Engineer: How does an antibody hold a site that mixes exposed hydrocarbon, charged side chains and bare backbone? Our target is a bacterial lipoyl-binding domain-containing protein.

Target sequence: MGRVALEGAALSLRAPMPGLVLRVLVAEGEQVHPGRPLVVIEAMKMENELRAAGAGLVRRVLVAPGDAVEKGALLVELGPGAR

Starting Fv: VH: QVQLVQSGAEVKKPGSSVKVSCKASGGTLTYHIVGWVRQAPGQGLEWVGSVFLPVDQANYARKFQGRVTITADKSSNIAYMELTSLRFEDTAVYYCARIGNANEYSEESPARHGMDVWGQGTTVTVSS VL: QSALTQPPSASGSPGQSVTISCTGTYNDIGYYDYVSWYQQHAGKVPKLMIFEVTKRPSGVPDRFSGSKSGNTASLTVSGLQAEDEADYYCSSRIKSTTIYVFGGGTKLTVL

Analyst: It has to cover the greasy parts and replace the water it strips from polar ones. Nothing here is measured: structures and effects on binding are all model predictions. Numbering is sequential along each chain, and residues without a VH or VL label are the target's.

Engineer: Round one pairs VH E104P in CDR-H3 with VL Y31R in CDR-L1. The glutamate grazes P18, while the tyrosine rests on V61 and hydrogen-bonds to its backbone. Does the grip strengthen or weaken?

Analyst: It is predicted to strengthen, and this becomes the working design. VH P104 sits against G19. VL R31 salt-bridges E28, bonds to the R59 backbone and lies along R60. Charge pairing plausibly helps, though the edits share the credit.

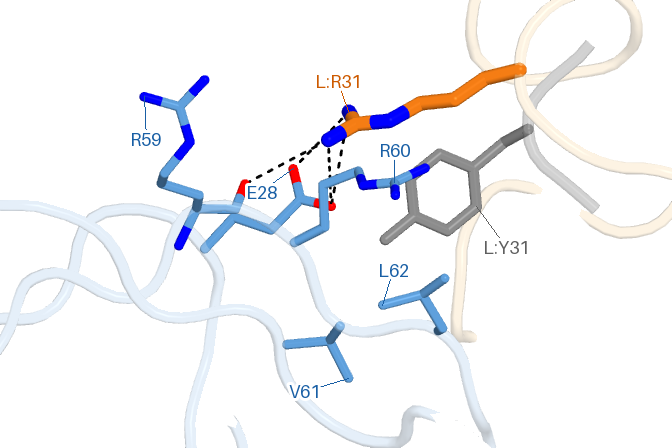
VL Y31R beside E28 and R59 to L62, with the old side chain gray, the new one orange and target residues blue. Only one of the repeated predictions is pictured each time, with dashes for its possible hydrogen bonds; the text goes by what most predictions agree on, which may be fewer bonds.

Engineer: Next, VL R31Y gives up those arginine contacts, and VL Y32N replaces a tyrosine bonded to E28 and the V61 backbone. Is the complex more or less stable?

Analyst: About equally stable in the model, so the working design stays. Neither new residue holds a contact, but VL K95 pairs with E28, which may compensate.

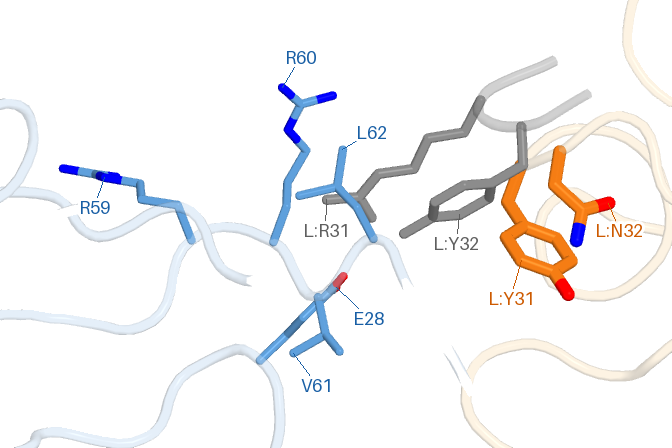
VL R31Y and Y32N near E28 and R59 to L62.

Engineer: Is VH R112T with VL Y34D worth pursuing? The arginine bonds to the A68 backbone, and the tyrosine brushes L62.

Analyst: Not for binding, which is predicted to be essentially unchanged, so we leave it. Both positions lose contact while VH Y105 gains a bond to E42. The bond to A68 looks dispensable.

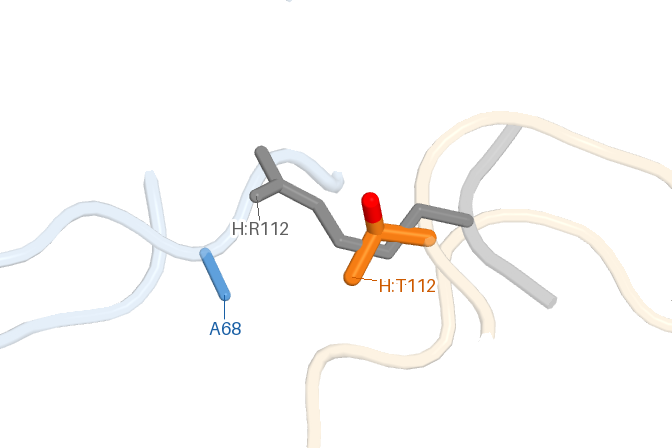
VH R112T beside A68.

Engineer: What do VH I33N and Q57T do to the grip? The CDR-H1 isoleucine leans on G66, and the glutamine has no lasting contact.

Analyst: They strengthen the predicted grip, and both join the working design. VH N33 bonds to the P65 backbone, and VL S96 settles against L62 and V63. An amide probably suits exposed backbone better than hydrocarbon does, although VH T57, still out of contact, could contribute indirectly.

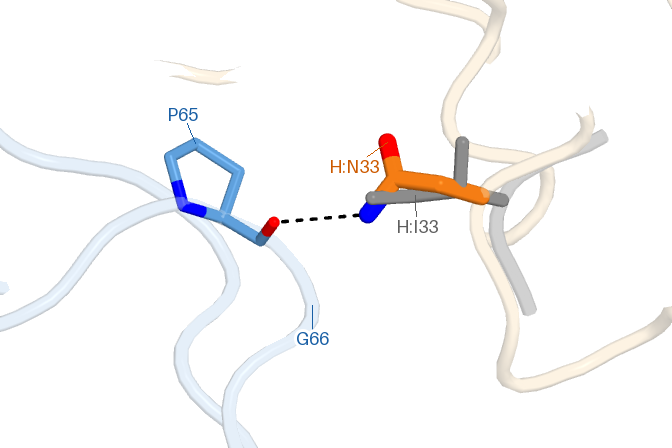
VH I33N beside P65 and G66.

Engineer: Now VH F52L with VL Y34N. The CDR-H2 phenylalanine covers L20, L22, P65 and G66, while the tyrosine skims L62. How does stability fare?

Analyst: The modelled complex is far less stable. VH L52 only grazes P65, VL N34 makes no steady contact, and VH N33 loses its backbone bond. Leucine may be too small to span that patch.

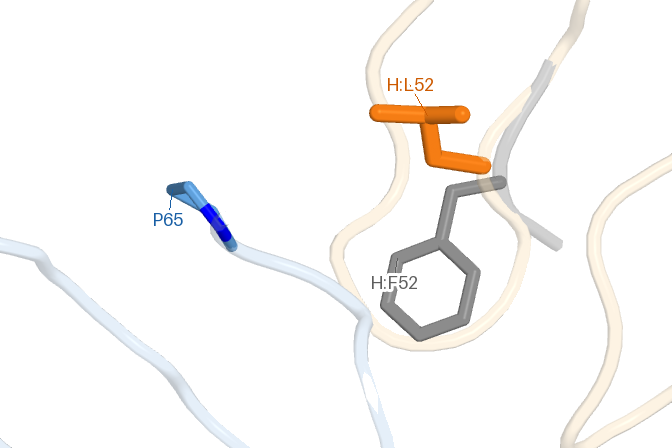
VH F52L near P65, with the old binder laid onto the new pose.

Engineer: Is VL R93K alone worth pursuing? That CDR-L3 arginine salt-bridges D67.

Analyst: No, it is predicted to bind far worse. Lysine keeps the bridge, so charge alone seems insufficient. Arginine's flat, branched tip may fix the geometry better, and VL R31 now sits close to the like-charged R60.

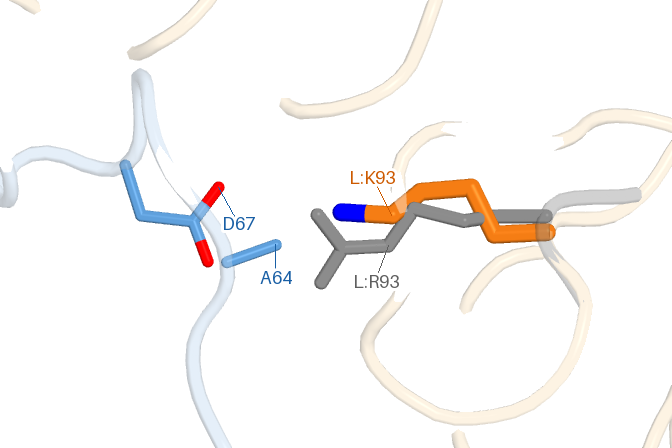
VL R93K beside A64 and D67.

Engineer: Take VH N33H with VH Y105G. The asparagine bonds to the P65 backbone, and the tyrosine lightly touches P18, E42, A43 and M44. Tighter or looser?

Analyst: Much looser, by prediction. VH H33 keeps the bond and presses against P65, but VH G105 holds nothing, and VL S96 slips off L62 and V63. Crowding by histidine or a floppier CDR-H3 could be responsible.

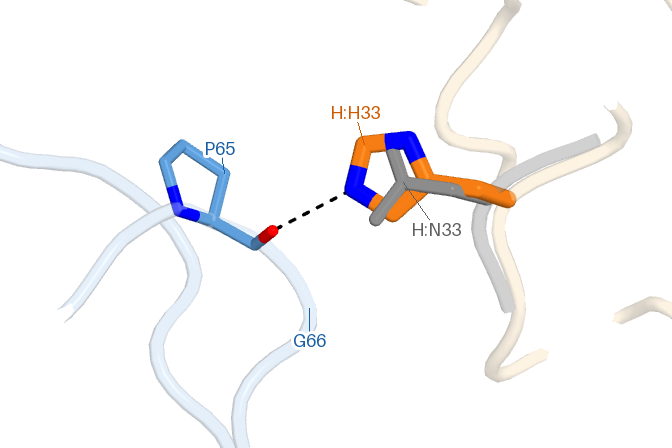
VH N33H beside P65 and G66.

Engineer: VH R112V changes a residue now just brushing A68, and VL R31W replaces the arginine engaging E28, R59 and R60. More stable or less?

Analyst: Far less stable, as computed. No reliable bound arrangement emerges, so there are no contacts to explain why.

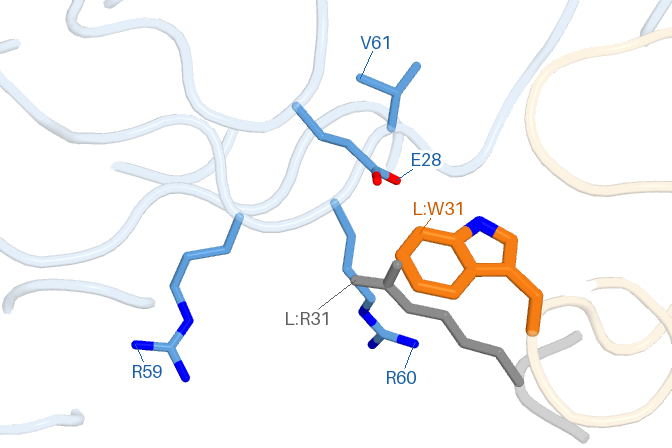
VL R31W with E28, R59, R60 and V61.

Engineer: Does VH A102Y with VL R31Y merit pursuing? The alanine grazes A68, and the arginine has those same partners.

Analyst: No, predicted binding is far worse, again without a trustworthy pose. VL R31Y was tolerated in round two, so I suspect the added bulk at VH 102, though the background differs too.

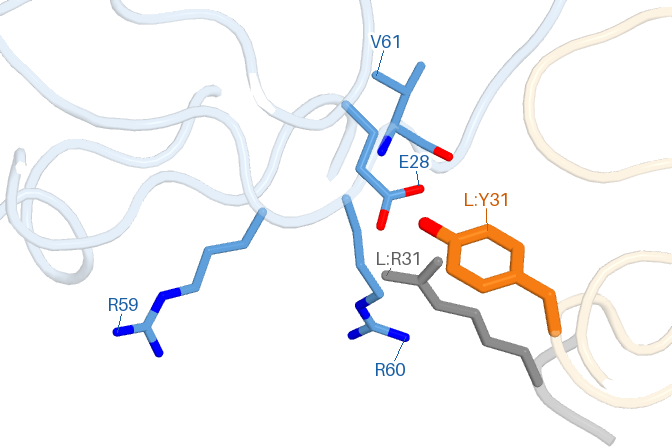
VL R31Y near E28 and R59 to V61, with the variant laid onto the earlier design's pose.

Engineer: How does VH Y31V affect the grip? This CDR-H1 tyrosine rests against L20.

Analyst: It weakens it in the model. Valine still reaches L20 but presumably covers less of it. VL S96 also loses L62 and V63, suggesting a shift across the interface.

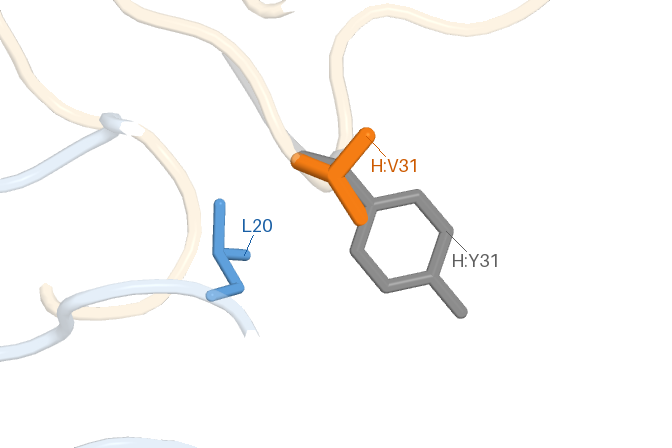
VH Y31V beside L20.

Engineer: Consider VH F52P with VL T98I. The phenylalanine spans L20, L22, P65 and G66, and the threonine skims A64 and P65. Does the complex gain stability or lose it?

Analyst: It is predicted to lose it. VH P52 just brushes P65 and G66, VL I98 grazes A64, and VH N33 loses its bond again. VH P54 and V55 move onto G66 but apparently cannot replace the aromatic ring.

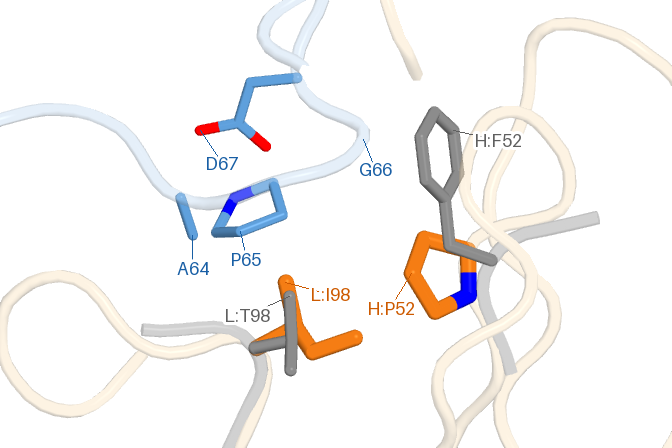
VH F52P and VL T98I near A64 to D67, with the old binder laid onto the new pose.

Engineer: Is VH P54H worth pursuing? The CDR-H2 proline makes glancing contact with L20 and L22.

Analyst: Yes, it is expected to bind better and becomes the working design. Histidine lies against E42 and hydrogen-bonds to it. This lone edit likely helps by offering the acid a donor, which proline lacks.

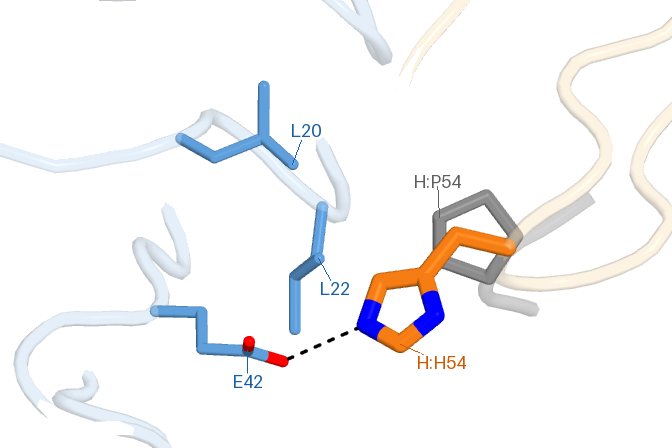
VH P54H among L20, L22 and E42.

Engineer: Next are VH N101R and VL Y34W. The asparagine bonds to the G66 backbone and touches A68, and the tyrosine now bonds to the L62 backbone. Stronger grip or weaker?

Analyst: Much weaker, the model says. VH R101 lies against L20 and VL W34 against L62. Trading backbone hydrogen bonds for bulk probably leaves polar groups unsatisfied.

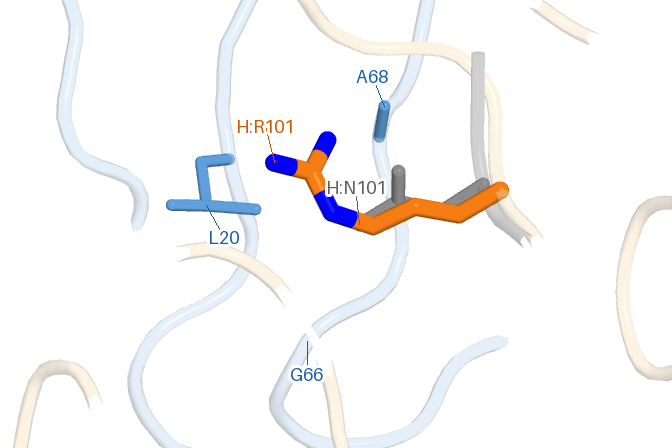
VH N101R with L20, G66 and A68.

Engineer: And stability with VH Y31F plus VL R93K? The old residues contact L20 and bridge D67, respectively.

Analyst: The computed complex is far less stable. VH F31 keeps L20, while VL K93 only brushes A64 and D67. The lysine was costly on its own, so this says little about phenylalanine.

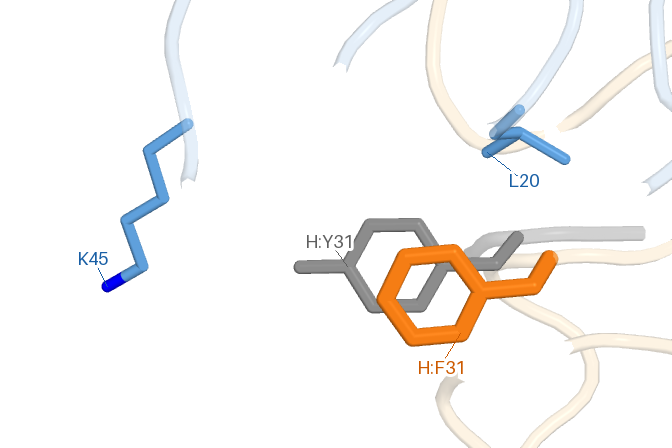
VH Y31F with L20 and K45.

Engineer: Should we pursue VH R112G with VL Y32G? Here the arginine bonds to the A68 backbone, and the tyrosine leans on R60.

Analyst: Yes, predicted binding improves, and both enter the working design. Neither glycine makes steady contact, but VH V55 meets L22, and VL R31 shifts its backbone bonding to V61. Removing bulk may let neighbours seat better, though I cannot separate the edits.

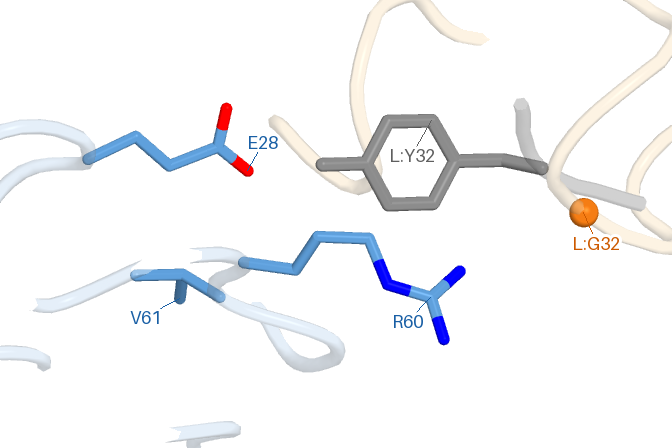
VL Y32G near E28, R60 and V61.

Engineer: What does VH N101R do to the grip by itself? The asparagine still bonds to the G66 backbone.

Analyst: It loosens the modelled grip. Arginine again goes to L20, giving up that bond, and VH Y105 loses E42 and K45. The long side chain seems to disturb CDR-H3.

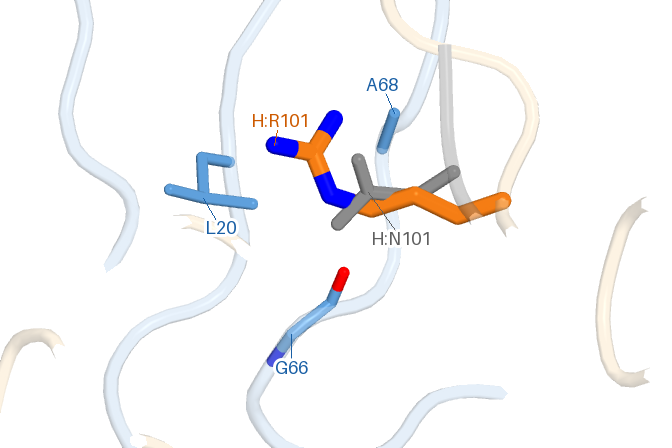
VH N101R with L20, G66 and A68.

Engineer: With VH Y31K and F52H, is the complex more or less stable? The tyrosine touches L20, and the phenylalanine covers L20, L22, P65 and G66.

Analyst: Far less stable, by prediction. VH K31 loses contact. VH H52 touches G66 and bonds to its backbone but leaves both leucines, and VH N33 lets go of P65. Polar replacements appear poorly suited to this greasy patch.

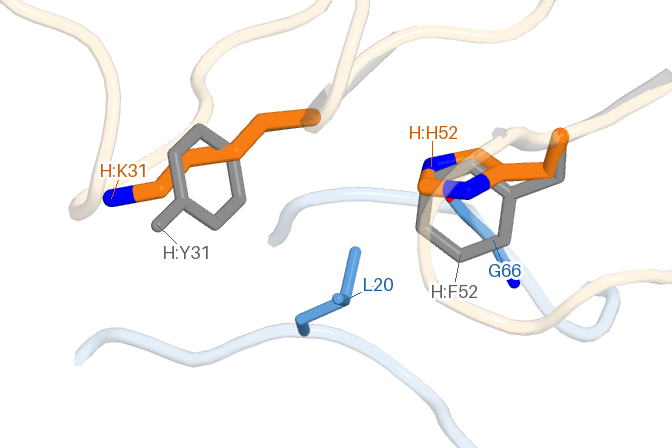
VH F52H and Y31K near L20 and G66, with the old binder laid onto the new pose.

Engineer: Which design comes out best overall?

Analyst: The one from round fifteen, carrying VH I33N, P54H, Q57T, E104P and R112G with VL Y31R and Y32G. It is predicted to bind far better than the start, with a confidently modelled interface.

Its sequence: VH: QVQLVQSGAEVKKPGSSVKVSCKASGGTLTYHNVGWVRQAPGQGLEWVGSVFLHVDTANYARKFQGRVTITADKSSNIAYMELTSLRFEDTAVYYCARIGNANPYSEESPAGHGMDVWGQGTTVTVSS VL: QSALTQPPSASGSPGQSVTISCTGTYNDIGRGDYVSWYQQHAGKVPKLMIFEVTKRPSGVPDRFSGSKSGNTASLTVSGLQAEDEADYYCSSRIKSTTIYVFGGGTKLTVL

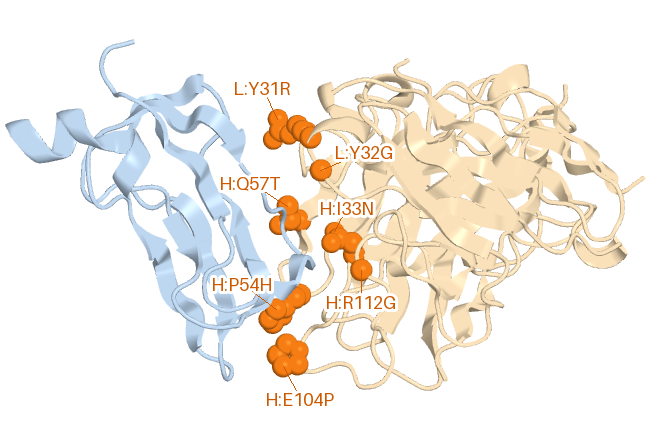
The whole final complex, with the target pale blue, the binder pale orange and side chains that differ from the start as orange spheres.

Engineer: So what does this target want from a binder?

Analyst: The predictions favor aromatic cover over L20, L22, P65 and G66, supplied by VH F52 with VH Y31 and V55 alongside. Exposed backbone suits hydrogen bonders: VH N33 at P65, VH N101 at G66 and VL Y34 at L62. The acids take VH H54 and Y105 at E42, VL R93 at D67 and VL R31 at E28, although that last pairing looks replaceable. VH 112 and VL 32 can be as small as glycine.

The predictions argue against lysine at VL 93, arginine at VH 101 and valine at VH 31. On evidence from paired edits only, they also discourage replacing VH F52 or enlarging VH A102.